# Mutating a minibinder against a bacterial cytoskeletal protein

The target, a bacterial polymer-forming cytoskeletal protein: MLGKSKSTAPASTVETQTAKIGTIIGPGAVFKGDITAPEAIRIDGTLTGNCDCKGNLILGTEGQIKGNIKAQNVILSGKVVGDVDSSGKLELLSTGKLSGNITARSLVIDEDAFFDGRCAMVTNHAAALEIEEEEEPAAADKTDGKASADKY

The starting minibinder, 94 residues long: SLVLNLRANARGAEISVDSGLRLTLRPRSPESPVEIEEIRDGDVTLVRYYDPERGTYQVFIRTPDGSVRIEIDRRGRLTLVPISDAEFELRRRR

A model of the two together, with the target as the first chain:
Amino acid sequence: MLGKSKSTAPASTVETQTAKIGTIIGPGAVFKGDITAPEAIRIDGTLTGNCDCKGNLILGTEGQIKGNIKAQNVILSGKVVGDVDSSGKLELLSTGKLSGNITARSLVIDEDAFFDGRCAMVTNHAAALEIEEEEEPAAADKTDGKASADKY
Amino acid sequence: SLVLNLRANARGAEISVDSGLRLTLRPRSPESPVEIEEIRDGDVTLVRYYDPERGTYQVFIRTPDGSVRIEIDRRGRLTLVPISDAEFELRRRR
Repeated sequence: MLGKSKSTAPASTVETQTAKIGTIIGPGAVFKGDITAPEAIRIDGTLTGNCDCKGNLILGTEGQIKGNIKAQNVILSGKVVGDVDSSGKLELLSTGKLSGNITARSLVIDEDAFFDGRCAMVTNHAAALEIEEEEEPAAADKTDGKASADKY
Repeated sequence: SLVLNLRANARGAEISVDSGLRLTLRPRSPESPVEIEEIRDGDVTLVRYYDPERGTYQVFIRTPDGSVRIEIDRRGRLTLVPISDAEFELRRRR
């Protein structure tokens, strides 16, 4: 146990590692209805209905969702038919299939994954680009600044 | 938000905007080792080039609703990330 020192001994590693996964639909489960959760959701079974969570949504390889998803980050390894509204990053992994519309701040689609639909890329007025500067682009900027001088 | 129509699968990606601009990206384009191309269609501008350091094709699209960088690497991993108009213009000047 990673730091099963006295402080974390009793709390299961799952509780510490997952930190707020409040809803799990296990493999083979079939659920019809909407889920609203204040924390992350993991789905490895089948859901017909909408998911609205304040945390991340993780759809396992055997998971299927027919309905709409609203979450922070969304990681899809299974099949979704419906729209996905991510306030952060949507990642469609190699086994994932998504048919529907996406809203996200960034989108990654792995090799062999399937996506068909519209994607709306949210341009945060500052946040997405403010990651920034702490990289001290000083060295990088030198080329842009002096090379592109419109003195040309 | 910038809106794209996108179909991605094992063969690559097809991307379009409602103005009619259409683009196909493939992970390993056999006939396109390095290509820099600027296309305009109304208020939409697209620039495409090969990034030799990443070994990937990069596409930059500017629309009235924002700009986006699109990359596809040799394995077919597709990444879409919004960028500022200033970064679009910087890339366009290459």

The site runs roughly from Arg105 to Thr123 of the target, covering two strands and the loop between them. Binder strand 1 pairs with target residues 115 to 121 through the backbones of Leu2, Leu4, Leu6 and Ala8. Binder strand 8 pairs with target Ile109 and Leu107 through Leu78 and Leu80. Below, residues numbered above 90 are the target's and the rest are the binder's.

All structures and effects on binding are computed, so they are plausible estimates and not measurements. Each design is compared with its parent, the best design so far.

## Ala10 to Gly, Leu78 to Ser

With glycine in place of Ala10 and serine in place of Leu78, predicted affinity decreases sharply. Loop position 10 only grazes the target either way. Ser78 keeps the backbone hydrogen bond to Ile109 but loses leucine's packing against it, plausibly because it is small and polar. The binder shifts: Leu6 reaches Ile109, Leu4 and Leu6 stop packing on Cys119, and the Asp18 salt bridge to Arg118 breaks.

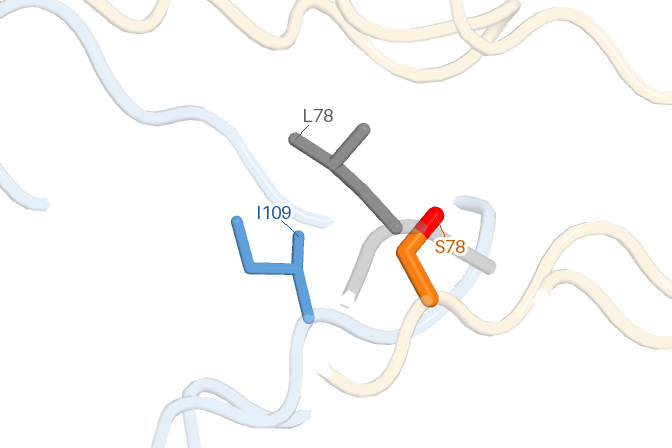
Serine in place of Leu78 beside target Ile109, with the old side chain gray, the new one orange and the target blue. Each close-up shows one of several predicted models, with close polar atoms joined by dashes; the text counts only contacts that most of the models share.

## Arg75 to Glu, Leu80 to Gly

Glutamate in place of Arg75 and glycine in place of Leu80 are predicted to diminish binding greatly. The complex cannot be modelled with confidence, so only the old contacts offer clues. Arg75 lies against Glu111, which could repel a glutamate. Leu80 packs on Leu107 and Met121, which glycine has no side chain to do.

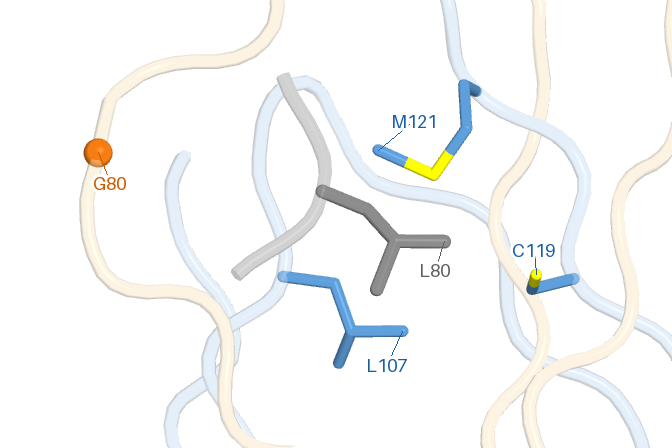
Glycine in place of Leu80, overlaid on the parent's pose near target Leu107, Cys119 and Met121.

## Ala8 to Gly, Asp18 to Val

Predicted affinity decreases steeply with glycine in place of Ala8 and valine in place of Asp18. Gly8 still bonds to the Phe115 backbone but lacks the methyl group that rests on Ile109. Uncharged Val18 cannot maintain the salt bridge to Arg118, and Leu4 and Leu6 lose their packing on Cys119.

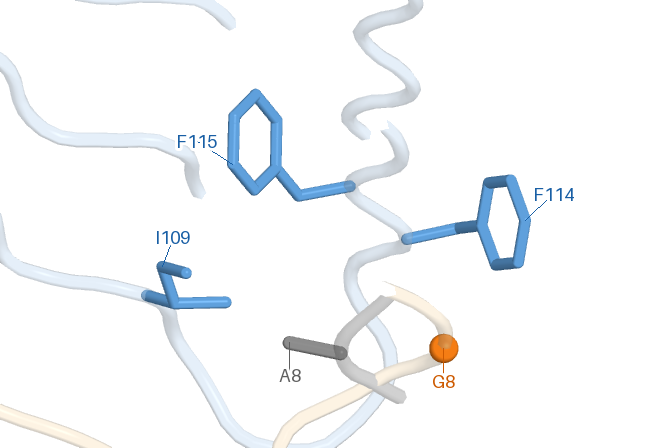
Glycine in place of Ala8 near target Ile109, Phe114 and Phe115.

## Ala8 to Gly, Ala10 to Arg

Glycine in place of Ala8, now with arginine in place of Ala10, brings a large decrease in predicted affinity. Arg10 gains contact with Asp112, while position 8 again loses Ile109. Both Gly8 designs fare badly, suggesting that the methyl group matters or that glycine makes the strand too flexible.

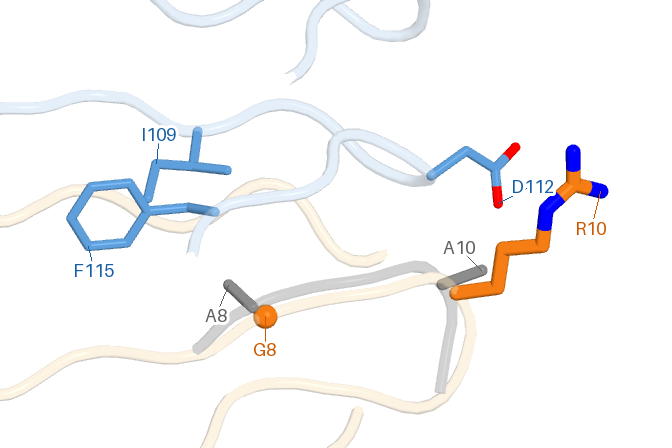
Glycine in place of Ala8 and arginine in place of Ala10, with target Ile109, Asp112 and Phe115.

## Ala8 to Lys, Leu78 to Ser

A design with lysine in place of Ala8 and serine in place of Leu78 is predicted to diminish binding severely. Lys8 keeps alanine's contacts and adds a hydrogen bond to the Glu111 backbone. The binder shifts and Thr79 meets Val108, but Ser78 again fails to pack on Ile109. That recurring loss is a likely cause, though lysine may also crowd the site.

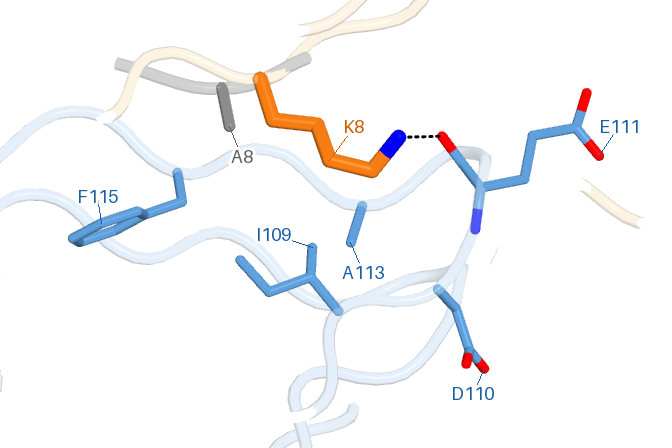
Lysine in place of Ala8 among target Ile109, Glu111 and Phe115.

## Leu6 to Met, Val81 to Gln

With methionine in place of Leu6 and glutamine in place of Val81, predicted affinity increases. Met6 retains the packing on Phe115 and the backbone bond to Gly117, though it gives up Cys119. Val81 only brushes Ser106, whereas the longer, polar glutamine hydrogen-bonds to it. This bond may explain the gain, but neither mutation is tested alone. This design becomes the parent.

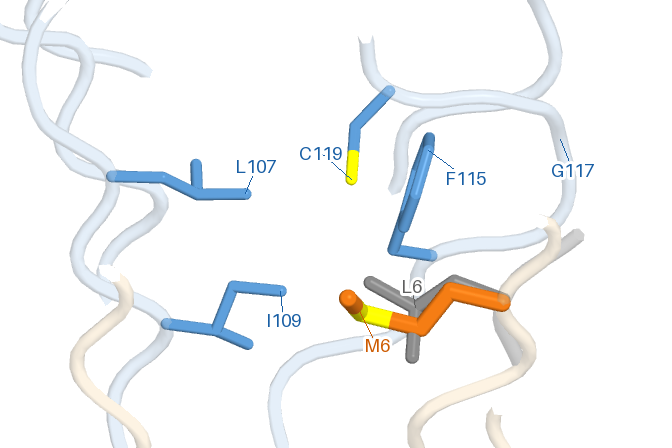
Methionine in place of Leu6, with target Phe115, Gly117 and Cys119.

## Val3 to Trp, Arg75 to Pro

Tryptophan in place of Val3 and proline in place of Arg75 are predicted to diminish binding. The large ring adds Cys119 to valine's contacts with Arg118 and Ala120. Pro75 still touches Glu111 but cannot form the salt bridge that arginine makes in this parent. The binder moves and the Gln81 bond to Ser106 breaks, so the polar losses may outweigh the added packing.

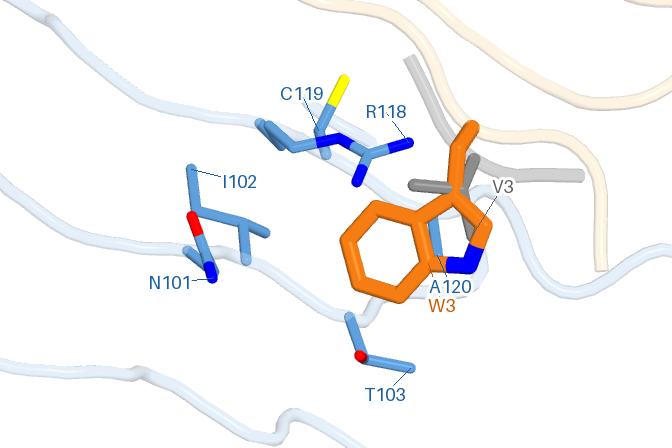
Tryptophan in place of Val3 beside target Arg118, Cys119 and Ala120.

## Gly66 to Glu, Arg75 to His

Predicted affinity decreases greatly with glutamate in place of Gly66 and histidine in place of Arg75. Glu66, in strand 7, merely skims Met121 and Thr123. Histidine, shorter than arginine and mostly neutral, loses the Glu111 salt bridge. The binder also shifts, parting Val3 from Ala120 and breaking the Gln81 bond to Ser106.

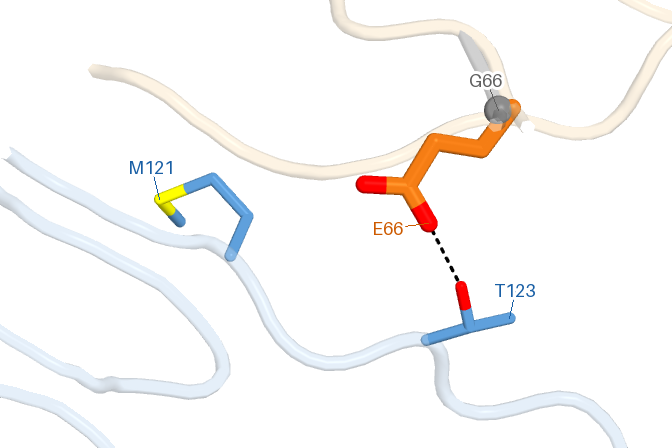
Glutamate in place of Gly66 near target Met121 and Thr123, with the parent overlaid on the new pose.

## Leu4 to Ile, Arg7 to Asn

Isoleucine in place of Leu4 and asparagine in place of Arg7 are predicted to diminish binding substantially. Ile4 keeps the backbone bond to Cys119 and adds packing there. Asn7 hydrogen-bonds to Asp116, which arginine only grazes in this parent, and Arg77 gains a salt bridge to Glu91. Although the Gln81 bond to Ser106 disappears, the contacts do not explain so large a drop.

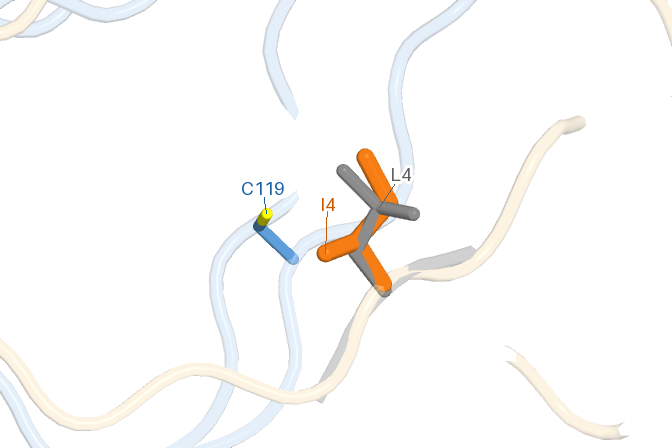
Isoleucine in place of Leu4 beside target Cys119, with the parent overlaid on the new pose.

## Ser1 to Met, Arg75 to Ile

With methionine in place of Ser1 and isoleucine in place of Arg75, predicted affinity decreases. Where serine makes only glancing contact, Met1 packs on Thr103, Ala120 and Val122. Hydrophobic Ile75 forfeits the Glu111 salt bridge, and the binder shifts. Every replacement of Arg75 removes a positive charge beside this acidic loop, a plausible shared cost.

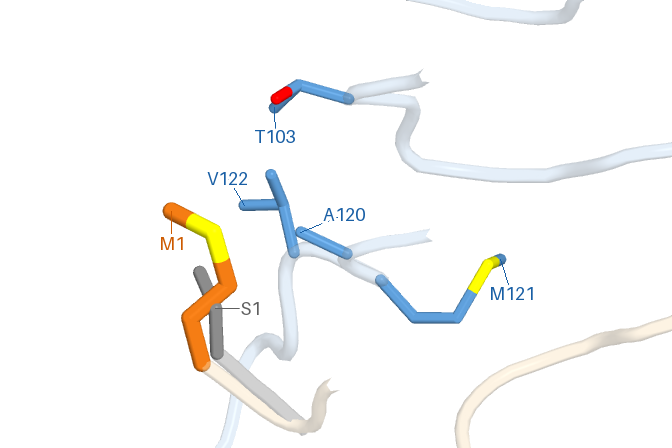
Methionine in place of Ser1 near target Thr103, Ala120 and Val122, with the parent overlaid on the new pose.

## Val3 to Gly, Met6 to Ile

Glycine in place of Val3 and isoleucine in place of Met6 bring a decrease in predicted affinity. Ile6 preserves methionine's contacts with Phe115 and Gly117, but Gly3 has no side chain to lay against Arg118 and Ala120, which may be the costlier change. As the binder shifts, Asp65 gains a backbone hydrogen bond with Thr123 and Gln81 loses its bond to Ser106.

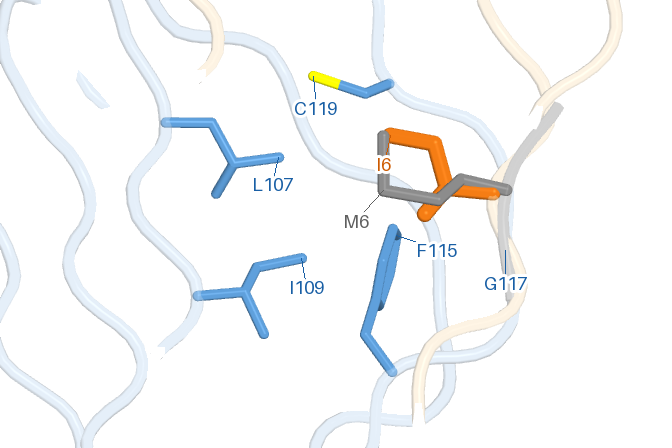
Isoleucine in place of Met6 near target Phe115 and Gly117, with the parent overlaid on the new pose.

## Ser1 to Thr, Arg7 to Lys

The conservative pairing of threonine in place of Ser1 and lysine in place of Arg7 is predicted to diminish binding. Thr1 packs on Ala120 and Lys7 on Asp116, both closer contacts than the parent makes. These contacts leave the decline unexplained.

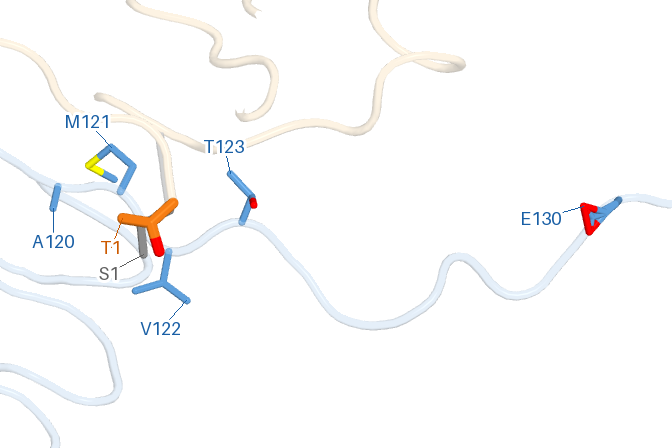
Threonine in place of Ser1 near target Ala120, Met121 and Val122.

## Leu2 to Ala, Pro82 to Leu

Predicted affinity decreases with alanine in place of Leu2 and leucine in place of Pro82. Ala2 keeps the backbone bond to Met121. Leu82 retains Met121 and Thr123 but trades Arg105 for Val122. Thr79 gains Val108, while Val3 loses Arg118 and Gln81 loses its Ser106 bond. Proline's rigid ring may help hold its neighbor Gln81 in position.

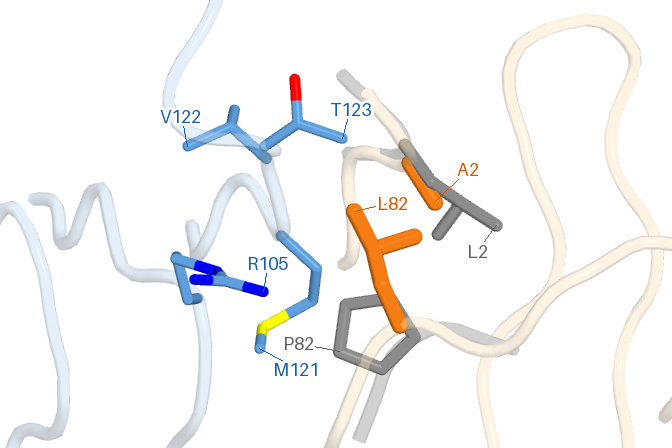
Leucine in place of Pro82 and alanine in place of Leu2, with target Arg105, Met121, Val122 and Thr123.

## Leu2 to Glu, Leu78 to Phe

Glutamate in place of Leu2 and phenylalanine in place of Leu78 are predicted to diminish binding heavily. Both keep their backbone bonds, but Phe78 does not pack on Ile109, which Met6 now touches. Val3 leaves Ala120, and Gln81 rests on Ser106 without a hydrogen bond. Since phenylalanine is also hydrophobic, position 78 may depend on shape too.

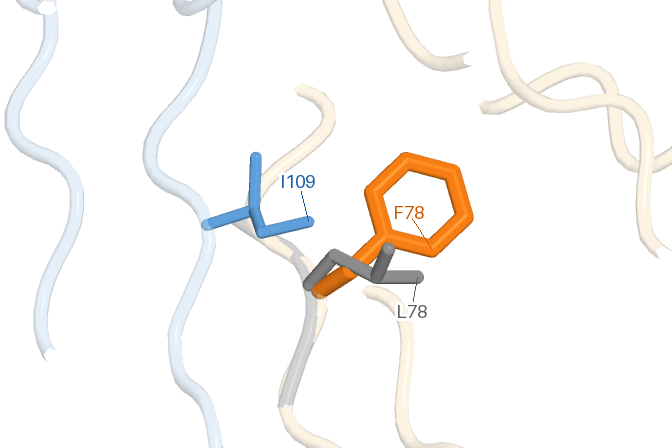
Phenylalanine in place of Leu78 beside target Ile109.

## Leu2 to Val, Thr56 to Leu

Valine in place of Leu2 and leucine in place of Thr56 are predicted to boost binding. Val2 makes the same backbone bond to Met121, and position 56, in strand 6, has no lasting target contact before or after. Asp65 gains a backbone hydrogen bond with Thr123. The benefit may be indirect, perhaps from valine's preference for strands or better packing within the binder. This design becomes the parent.

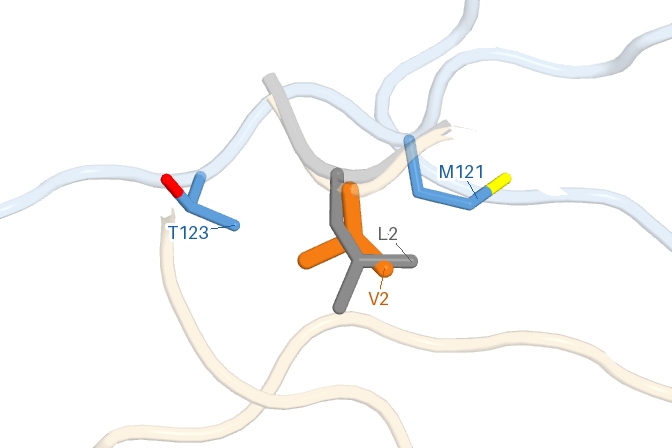
Valine in place of Leu2 near target Met121 and Thr123, with the parent overlaid on the new pose.

## Leu78 to Pro, Thr79 to Ala

With proline in place of Leu78 and alanine in place of Thr79, predicted affinity decreases sharply. Pro78 still packs on Ile109 and keeps a backbone bond to it, while position 79 only brushes Leu107 and Val108 either way. Met6, Asn9 and Ala10 gain contacts, but Asp65 and Gln81 lose their hydrogen bonds and Pro82 leaves Arg105. Proline lacks a backbone NH and may distort strand 8.

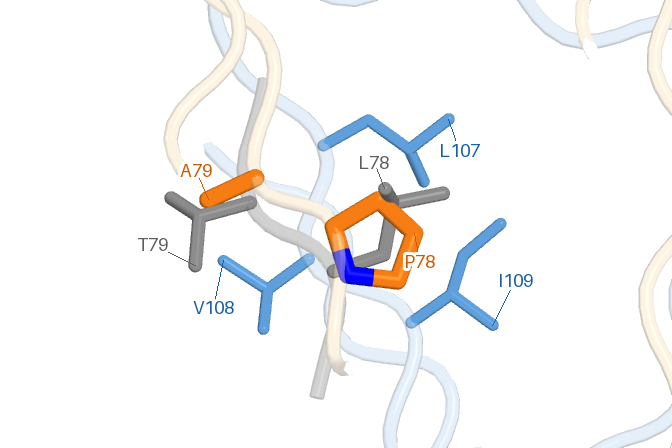
Proline in place of Leu78 and alanine in place of Thr79, with target Leu107, Val108 and Ile109.

## Ser1 to Leu, Ala10 to Ser

Leucine in place of Ser1 and serine in place of Ala10 are predicted to diminish binding. Leu1 packs on Ala120 and Val122, and Ser10 on Asp112, where the old residues make only light contact. However, Arg7 loses the salt bridge it forms with Asp116 in this parent, which may offset those gains.

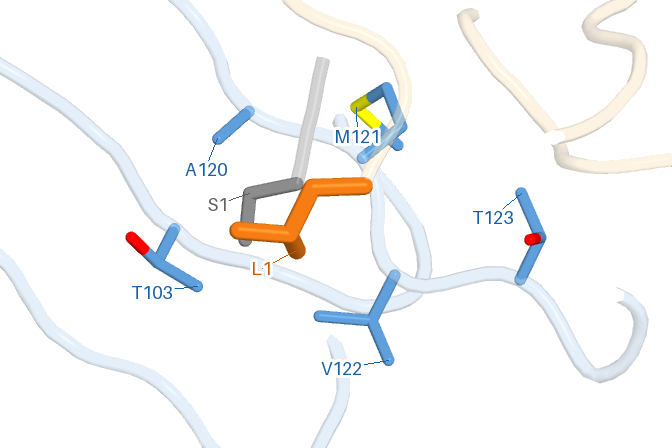
Leucine in place of Ser1 near target Ala120 and Val122.

## What this target wants from a binder

The best design carries valine in place of Leu2, methionine in place of Leu6, leucine in place of Thr56 and glutamine in place of Val81. Its predicted affinity is far above that of the starting design, and its interface is modelled with confidence.

Its sequence: SVVLNMRANARGAEISVDSGLRLTLRPRSPESPVEIEEIRDGDVTLVRYYDPERGLYQVFIRTPDGSVRIEIDRRGRLTLQPISDAEFELRRRR

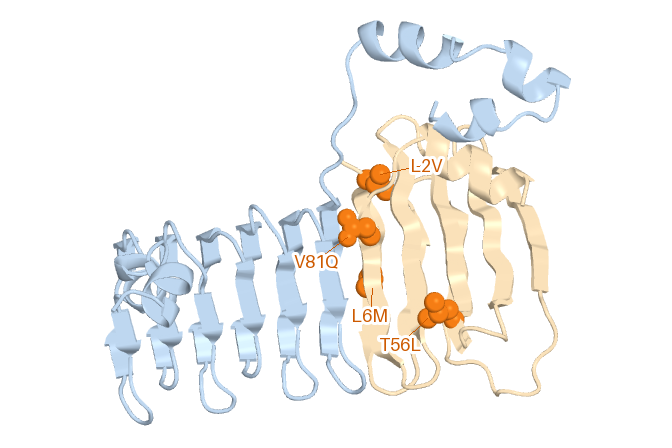
The final complex, with the target pale blue, the binder pale orange and the mutated side chains as orange spheres.

The predictions favor two well-formed binder strands, paired with the target through positions 2, 4, 6 and 8 and through 78 and 80. Their packing side chains are hydrophobic and small to medium in size: Val3 on Ala120, Leu4 on Cys119, Met6 on Phe115, Ala8 and Leu78 on Ile109, and Leu80 and Pro82 on Met121.

Around this core, they favor complementary polar groups. Binder Arg7, Arg75 and Arg77 pair with target Asp116, Glu111 and Asp110, Asp18 pairs with Arg118, and Gln81 hydrogen-bonds to Ser106.

Because mutations come in pairs, individual effects remain inferences. Still, the predictions argue against glycine at the strands' packing positions, against serine, phenylalanine or proline at 78, and against replacing Arg7 or Arg75. Designs that add contacts at positions 1 and 10 bring no predicted gain, so preserving the strand packing and its polar rim appears to matter more than touching more of the target.